# Designing a minibinder against a Clostridium hypothetical protein

Target sequence: MDNQEILEKLFGYKANQYKLLGSETVEDRKYYICALKDEKYYSMILMKNLEERGSDSKLNFILDHERLNDKVMKIADIQVYEKCKGQGSILMKYAINYLCTETDIRIITGFLSQQDADHFERLEHFYKKFGFQVSFAVDMQGNKISGKIKKIIK

Starting binder: MLSSKLIDRIAALEDAFKAEVRKAKKRGGSSEESKKMMKKAKELMQELEELVEEMFGDIPEEEQEKVEGKIERKADKLQVLLFLIRRIR

A model of the two together, with the target as the first chain:
């Protein structure tokens, strides 16, 4: 089955909006890693299985509005529906490669909100594994209240 | 203090949200998925407006960073939703 046939099975009439990046097998389920084709202001990487209905694990990027520069993408959202199974790492690996090879993006940024504070250590470890610089803002008691991440990719 | 760039971003997101509302009214009928996304976008827009109003109030400096972080996170989510809504017909 060629890439176009796979995309048509996954997305139907919207298949031409997507690019197939590859596939990964996770716990005996085959996932196709797809990118929404290059949009100047938005990109999405998602994992799709041919037989599953429901929510897909996905990673969303938006142009970073604070940089006055169209070569900086910000991680807007990561949704992983089977946690601790490597799906986040797969999404990030393919996303970085896609941005490096298919776009003129040079920097990936992101924000860690206080809503994620219970997970700041896990998030720091995760992002550092992918070569991000991680920094945190603290309150007067020294508690981490937010974070910023940055990776130069080219 | 809320940066002028973030204020401008929120205004642009509000304009984009209102444009999507107008498109939905003109088309009539919409999918369940589109209705869910529009409802969530409306909720995020309302939450952003409340947070911006909070920033113009008298709040401690250390609380300003937390509120600004909430604004940034919700603005990101709203922007993603608006892009996705444009792709649903």
């Amino acid at each position: 089955m060629d890439n176009q046939e796979i995309l048509e099975k996954l997305f139907g009439y919207k298949a031409n909006q997507y690019k197939l990046l590859g596939s990964e097998t996770v716990e005996d389920r085959k996932y196709y890693i797809c990118a929404l084709k290059d949009e100047k202001y938005y990109s999405m990487i998602l994992m799709k299985n041919l037989e599953e209905r429901g929510s897909d694990s996905k990673l969303n990027f938006i142009l970073d509005h604070e940089r006055l520069n169209d070569k900086v993408m910000k991680i807007a959202d990561i949704q992983v529906y089977e946690k601790c199974k490597g799906q986040g790492s797969i999404l990030m690996k393919y996303a970085i490669n896609y941005l490096c090879t298919e776009t003129d993006i040079r920097i990936i940024t992101g924000f860690l909100s206080q809503q994620d504070a219970d997970h700041f250590e896990r998030l720091e470890h995760f992002y550092k594994k992918f070569g991000f610089q991680v920094s945190f803002a603290v309150d007067m008691q020294g508690n981490k209240i937010s974070g910023k991440i940055k990776k130069i990719i080219k | 203090m809320l940066s002028s760039k973030l204020i401008d971003r929120i205004a642009a997101l509000e304009d984009a949200f209102k444009a999507e509302v107008r498109k939905a009214k003109k088309r009539g009928g919409s999918s369940e998925e589109s209705k869910k996304m529009m409802k969530k976008a409306k909720e995020l827009m309302q939450e952003l407006e409340e947070l911006v109003e909070e920033m113009f109030g008298d709040i401690p400096e250390e609380e300003q960073e937390k509120v600004e972080g909430k604004i940034e996170r919700k603005a990101d989510k709203l922007q993603v939703l608006l892009f996705l809504i444009r792709r649903i017909r």

The target is a hypothetical protein from Clostridium, or possibly one domain of it. The 89-residue binder lays its third helix across a site made mostly of strands and loops, where the target's Tyr42, Ile62 and Phe111 sit among charged residues such as Lys74. The binder's first helix reaches the target's His65.

All structures and binding effects here come from computation, not measurement. Each variant is made from the best design so far, called the reference, and compared with it.

## 1. V80Y

The binder's Val80, in helix 3, rests against the target's Tyr42 and Asn60. Is the V80Y variant a poorer binder than the reference?

Yes, it is predicted to be far poorer, and no reliable bound structure emerges. Tyrosine's hydroxyl may lack room or a hydrogen-bond partner here, though that is only an inference. Val80 stays.

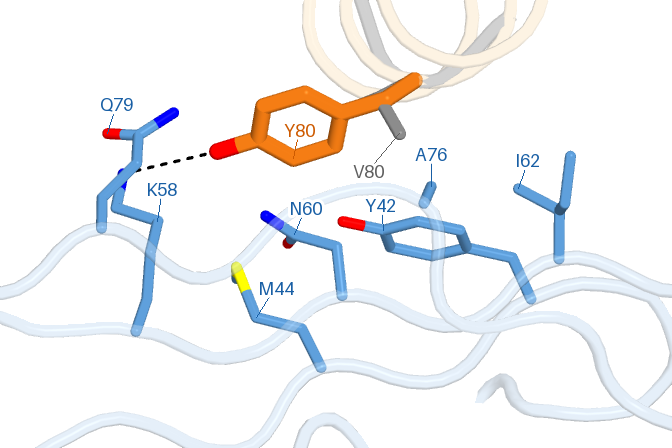
V80Y near the target's Tyr42, Asn60 and Ile62, with the old side chain gray, the new one orange and target residues blue. Throughout, dashed lines are the polar contacts of just the one model drawn; the discussion ignores those that don't recur across predictions.

## 2. D76W

Asp76, in binder helix 3, lies against the target's Ile62, Lys74 and Ala76 and forms a salt bridge with Lys74. Does D76W weaken binding?

Yes, predicted binding is much weaker, and the binder's placement becomes uncertain. Tryptophan cannot pair with lysine's charge as aspartate does, and its bulk may also crowd the site. The swap is dropped.

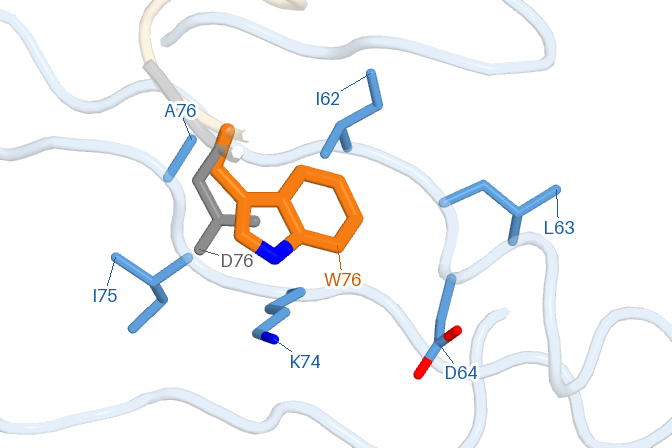
D76W beside the target's Ile62, Lys74 and Ala76.

## 3. Q79E and L84E

In binder helix 3, Gln79 touches the target's Ile62 and hydrogen-bonds to His65, while Leu84 leans on Tyr42. Do Q79E and L84E together give the target a stronger partner?

Yes, a stronger one is predicted. Glu79 keeps glutamine's contacts and also packs against His65. Glu84 trades Tyr42 for a salt bridge with the target's Lys58, while the binder's Arg87 stops packing against the target's Glu39. The new charge pair plausibly helps, but neither swap can be credited alone. Both enter the reference.

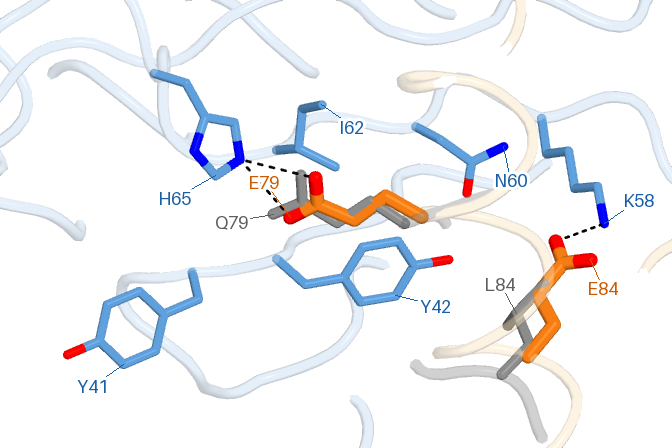
Q79E and L84E with the target's Tyr42, Lys58, Ile62 and His65.

## 4. E84I and R87Q

The binder's Glu84 now pairs with the target's Lys58. Arg87, near the end of helix 3, touches the target's Leu36 and hydrogen-bonds to Gln17 and, through backbone, to Lys14. Imagine a variant differing only by E84I and R87Q. How would its affinity compare?

Its predicted affinity is far lower, with no dependable binding arrangement. Isoleucine cannot form the salt bridge, and glutamine may cover Leu36 less well, but their effects cannot be separated. Neither is kept.

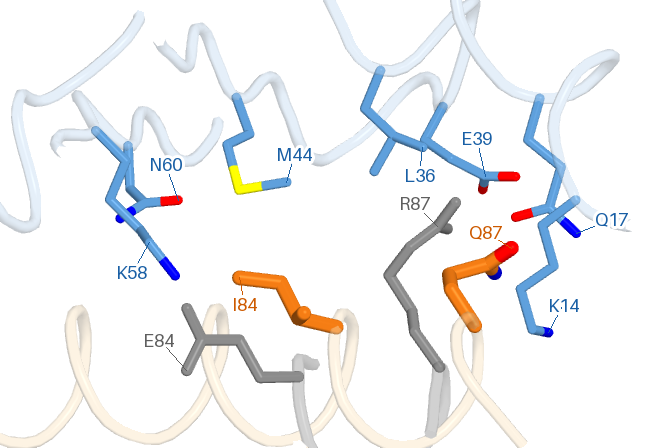
E84I and R87Q near the target's Lys14, Gln17, Leu36 and Lys58.

## 5. K5A

Lys5, in binder helix 1, only grazes the target's Glu66 and Leu68. Is the K5A variant a poorer binder?

No, it is predicted to be about equivalent. Ala5 makes no lasting target contact, which suggests that the lysine contributes little. The reference keeps Lys5.

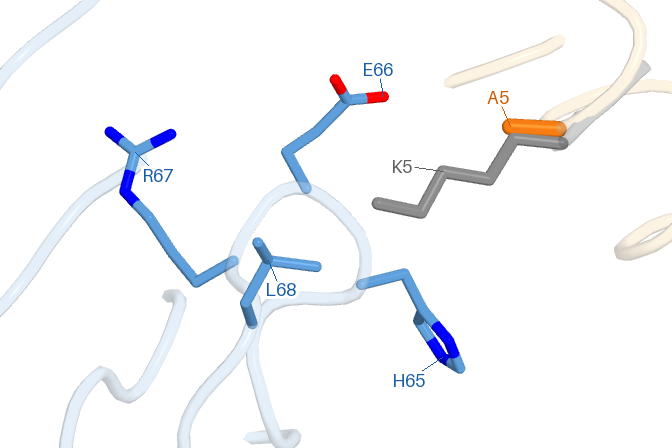
K5A near the target's Glu66 and Leu68.

## 6. D76L

The binder's Asp76 still sits against the target's Ile62 and Ala76 and pairs with Lys74. Does D76L make this a weaker binder?

Yes, weaker in the prediction. Leu76 retains only Ala76. The binder's Val80 picks up Ile62, but its Arg9 and Glu79 stop packing against His65. Leucine is much smaller than tryptophan and also loses, so the missing negative charge is a likely common cause. Asp76 stays.

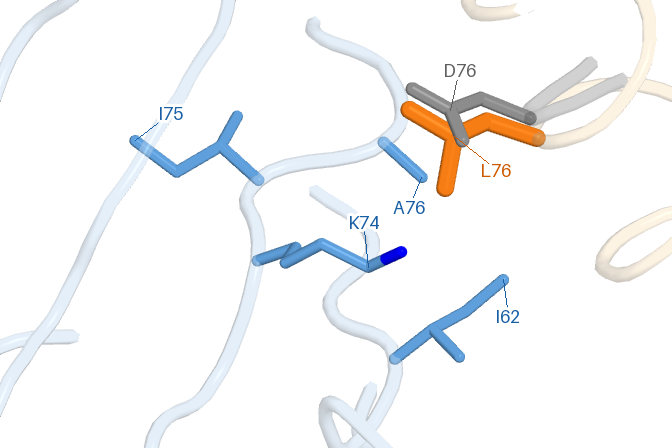
D76L beside the target's Ile62, Lys74 and Ala76.

## 7. K66E and I88V

In binder helix 3, Lys66 lies along the target's Gln114 and Ile145, while Ile88 just brushes Lys14. Do K66E and I88V give the target a stronger partner?

No, the modelled partner is weaker. Glu66 only skims the target, and Val88 remains marginal. Nearby contacts shift: the binder's Glu65 leaves Ile145 for a salt bridge with Lys148, and its Glu72 loses Lys74 and Phe111. Losing lysine's long hydrocarbon stretch may matter most, but neither swap is isolated. Both are dropped.

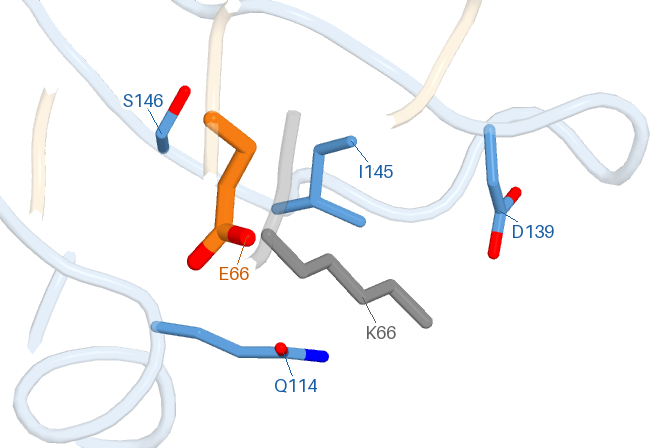
K66E near the target's Gln114, Ile145 and Ser146.

## 8. R73A

Arg73, in binder helix 3, touches the target's Ser113 and hydrogen-bonds to the backbone of its Ala76. If only R73A is introduced, how does affinity compare?

The computed affinity is lower. Ala73 makes only faint contact with the target's Phe111, which in this reference apparently does not make up for arginine's interactions. The swap is not adopted here.

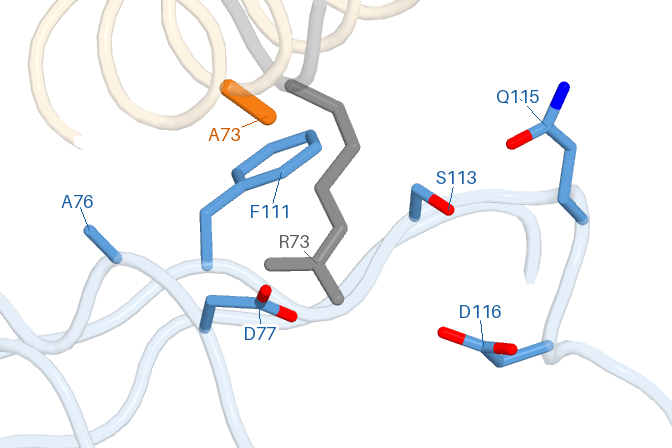
R73A with the target's Ala76, Phe111 and Ser113.

## 9. R9P and E62R

Arg9, in binder helix 1, touches the target's His65 and sits near the like-charged Lys74. Glu62, in helix 3, has no consistent target contact. Is a variant with R9P and E62R a poorer binder?

Yes, it is expected to be poorer. Pro9 still touches His65, Arg62 finds no steady partner, and the binder's Lys5 comes near the target's Lys148. Proline may disturb the helix and the neighboring lysines may repel, but the cause is unresolved. Neither swap is kept.

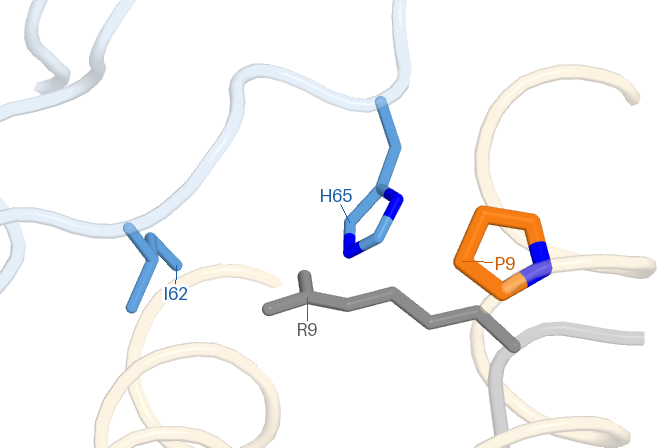
R9P near the target's Ile62 and His65.

## 10. V80F

The binder's Val80 continues to rest on the target's Tyr42 and Asn60. Does V80F weaken binding?

No, predicted binding is stronger. Phe80 keeps those neighbors and also reaches Ser43, Met44, Phe61 and Ile62. The binder's Glu79 gains a hydrogen bond to Tyr42 and its Arg73 one to the Phe111 backbone, although Glu72 loses Lys74 and Phe111, and Arg9 loses His65.

The ring probably fills space that valine leaves empty. Tyrosine's much poorer showing points to its hydroxyl, with the caveat that it was tried before Q79E and L84E. V80F joins the reference.

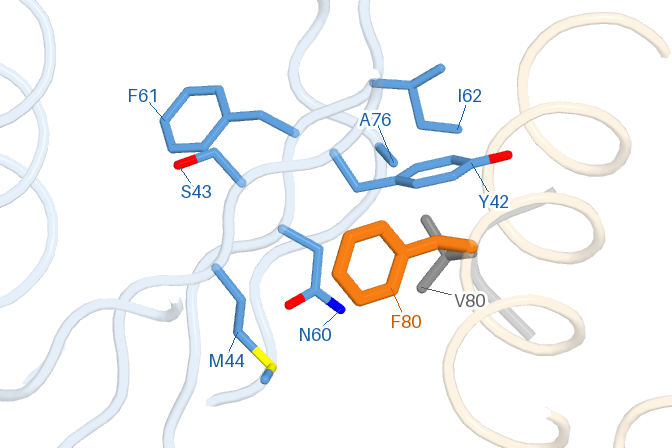
V80F among the target's Tyr42, Ser43, Met44, Asn60, Phe61 and Ile62.

## 11. R73A

With Phe80 in place, the binder's Arg73 packs against the target's Phe111, hydrogen-bonds to its backbone and forms a salt bridge with Asp116. Does R73A give the target a stronger partner than this reference?

Yes, the prediction is stronger. Ala73 sits against Phe111, and the binder's Asp76 gains packing with Ile62 and Lys74, while Glu65 loses Ile145 and Phe80 loses Ile62. The same swap lost in variant 8, so its value depends on context. Perhaps Phe80 seats the helix so that a small side chain now fits better. R73A is carried forward.

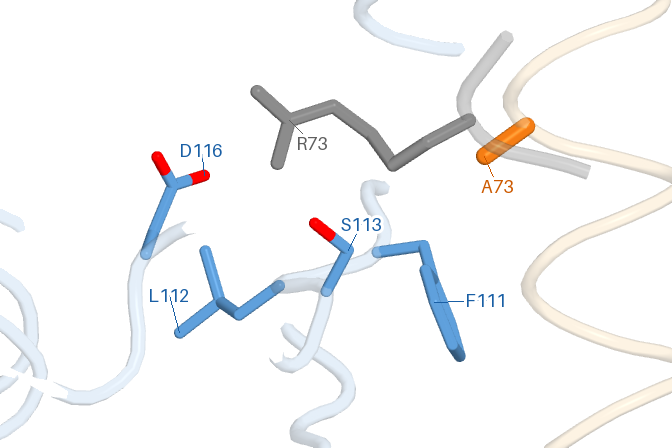
R73A with the target's Phe111, Ser113 and Asp116.

## 12. E79V

The binder's Glu79 hydrogen-bonds to the target's Tyr42 and His65 and lies against Tyr42 and Ile62. How would a variant differing only by E79V compare in affinity?

Predicted affinity is much lower, and the complex cannot be modelled with confidence. Unlike glutamate or the original glutamine, valine has no side-chain hydrogen-bonding group. It is also shorter and less suited to a helix, and any of these could contribute. Glu79 stays.

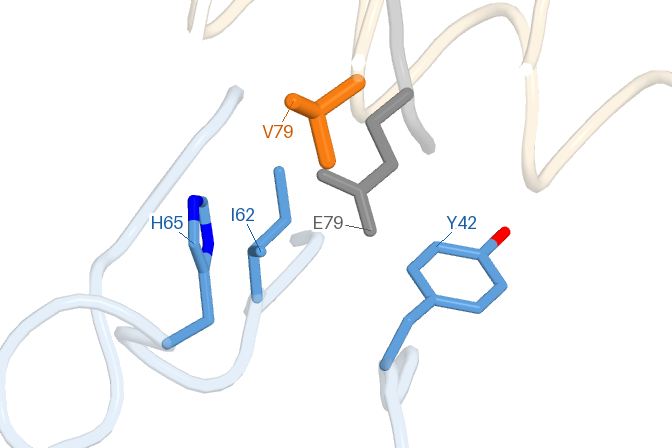
E79V beside the target's Tyr42, Ile62 and His65.

## 13. R87L

The binder's Arg87 now hydrogen-bonds to the target's Gln17 and Tyr18 and rests on Leu36. Is the R87L variant a poorer binder?

No, it is predicted to be better. Leu87 gives up those hydrogen bonds, keeps Leu36 and makes a backbone hydrogen bond with the target's Lys14. A nonpolar side chain plausibly suits Leu36 and avoids the cost of stripping water from a charge. This fits the loss with polar Gln87, though that variant also carried E84I. R87L enters the reference.

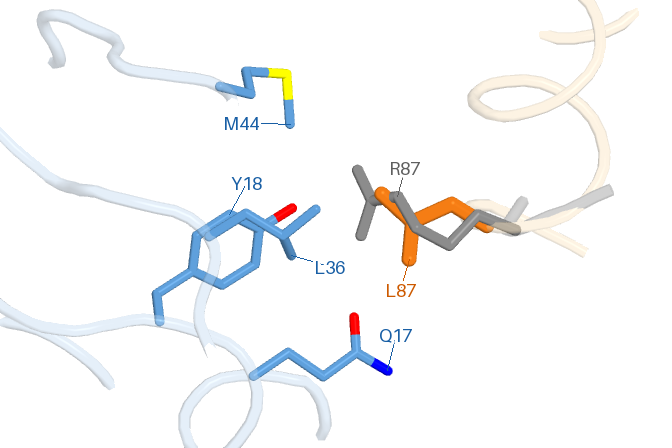
R87L near the target's Gln17, Tyr18, Leu36 and Met44.

## 14. R22D

Arg22, in binder helix 1, makes no sustained contact with the target. Does R22D weaken binding?

No, computed binding is essentially unchanged. Asp22 has no steady contact either, so the charge reversal is probably too far from the interface to matter. Arg22 is retained.

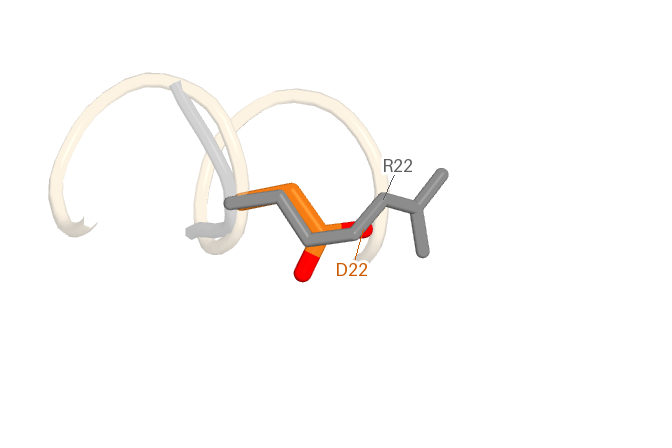
R22D, with no target residue close enough to be drawn.

## 15. K5F

In this reference, the binder's Lys5 forms a salt bridge with the target's Glu66. Does K5F give the target a stronger partner?

No, a roughly equivalent one is predicted. Phe5 lies against Glu66 without the charge pairing. Together with the earlier alanine result, this suggests a tolerant position at the rim of the interface. Lys5 stays.

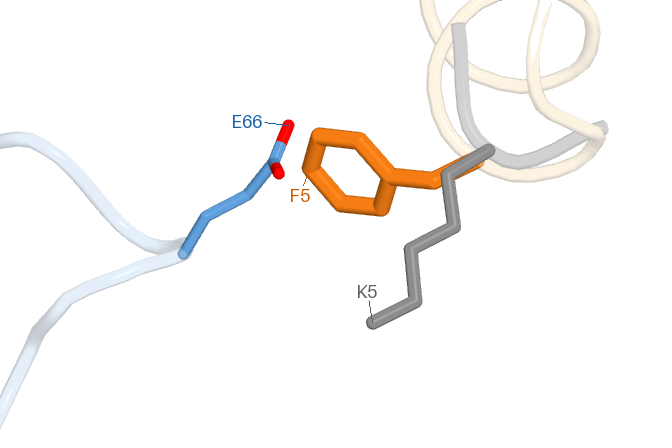
K5F beside the target's Glu66.

## 16. R9I

The binder's Arg9 sits close to the target's Lys74, and both are positively charged. Imagine changing only R9I. How would affinity compare?

The modelled affinity is far lower. Ile9 has no stable target contact. The target's Ile62 passes from the binder's Asp76 to its Phe80, and the binder's own Lys74 gains a hydrogen bond to the target's Gln115. These shifts do not explain so large a loss. The swap is dropped.

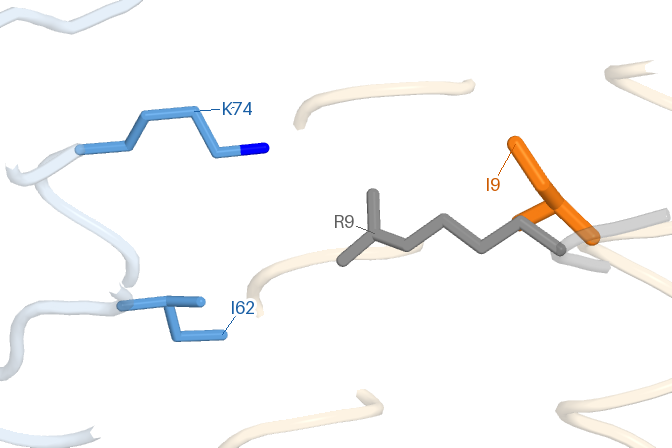
R9I near the target's Ile62 and Lys74.

## 17. R86F

Arg86, near the end of binder helix 3, makes only glancing contact with the target's Tyr42. Is the R86F variant a poorer binder?

Yes, far poorer by prediction, with no trustworthy bound structure. Arginine's slight contact does not account for this. The ring might disturb the packing around Tyr42 or within the binder, but that is speculation. Arg86 stays.

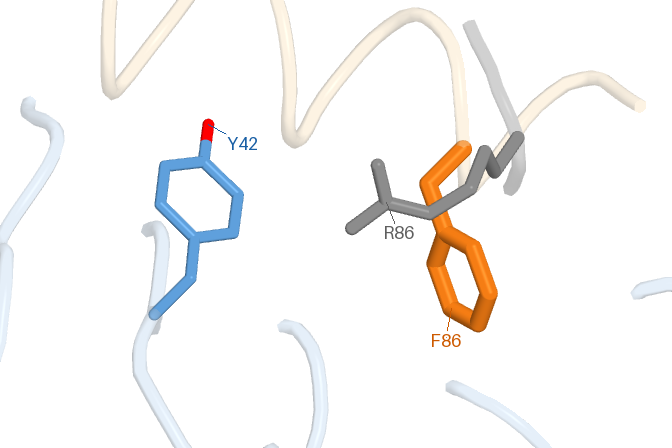
R86F near the target's Tyr42.

## 18. R9L

The binder's Arg9 remains near the target's like-charged Lys74. Does R9L make this a weaker binder?

Yes, it is predicted to be weaker, though by less than with isoleucine. Leu9 has no steady target contact, and Ile62 again passes from the binder's Asp76 to Phe80. Every variant replacing Arg9 loses, so it may help position the helices, perhaps through the binder's nearby acidic residues. Leucine's greater comfort in a helix could explain its smaller loss. Arg9 stays.

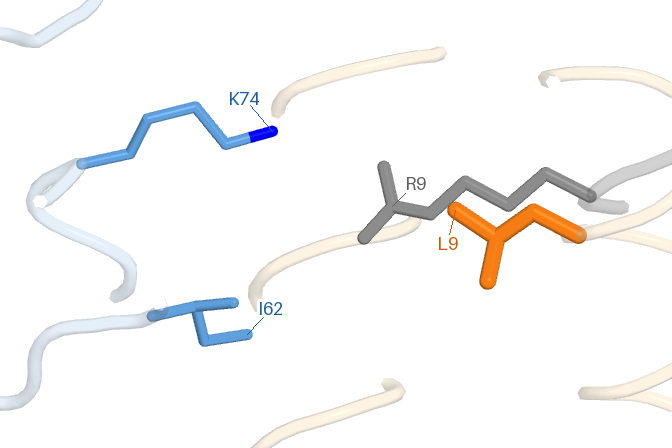
R9L near the target's Ile62 and Lys74.

## The best design

The best design is variant 13, which carries R73A, Q79E, V80F, L84E and R87L. It is predicted to bind far better than the starting design, with a confidently modelled interface.

Final sequence: MLSSKLIDRIAALEDAFKAEVRKAKKRGGSSEESKKMMKKAKELMQELEELVEEMFGDIPEEEQEKVEGKIEAKADKLEFLLFEIRLIR

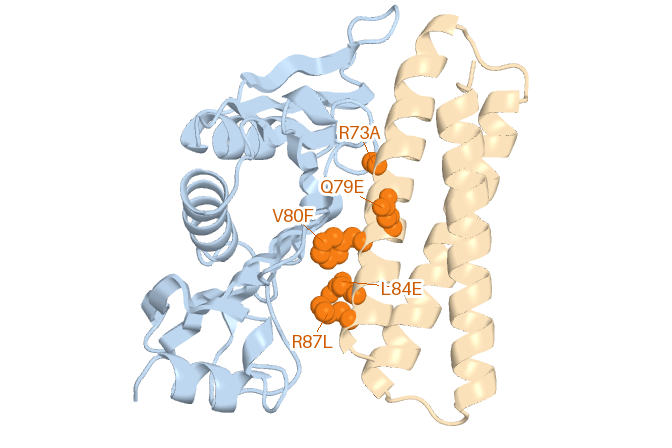
The final complex, with the target pale blue, the binder pale orange and side chains that differ from the start as orange spheres.

## What this target wants from a binder

The predictions favor a nonpolar core along binder helix 3. Phe80 covers the target's strand surface around Tyr42, Met44 and Phe61, while Leu87 and the unchanged Phe83 meet Leu36. A small residue at position 73 suits the target's Phe111, but alanine is favored only once Phe80 is present.

Around this core, they favor well-placed polar groups: binder Asp76 against the target's Lys74, Glu79 hydrogen-bonding to Tyr42, and Glu84 facing Lys58. Binder Lys66 also seems worth keeping against Gln114 and Ile145, although positions 66 and 84 are tested only in paired swaps. The final model adds salt bridges from binder Lys40 and Lys77 to the target's Asp77, and from binder Glu65 to Lys148, none tested directly.

The predictions disfavor tyrosine at binder position 80, nonpolar replacements at 76 and 79, phenylalanine at 86, and replacing Arg9 with a nonpolar residue, despite its apparent charge conflict. Positions 5 and 22 tolerate the swaps tried but show no predicted gain.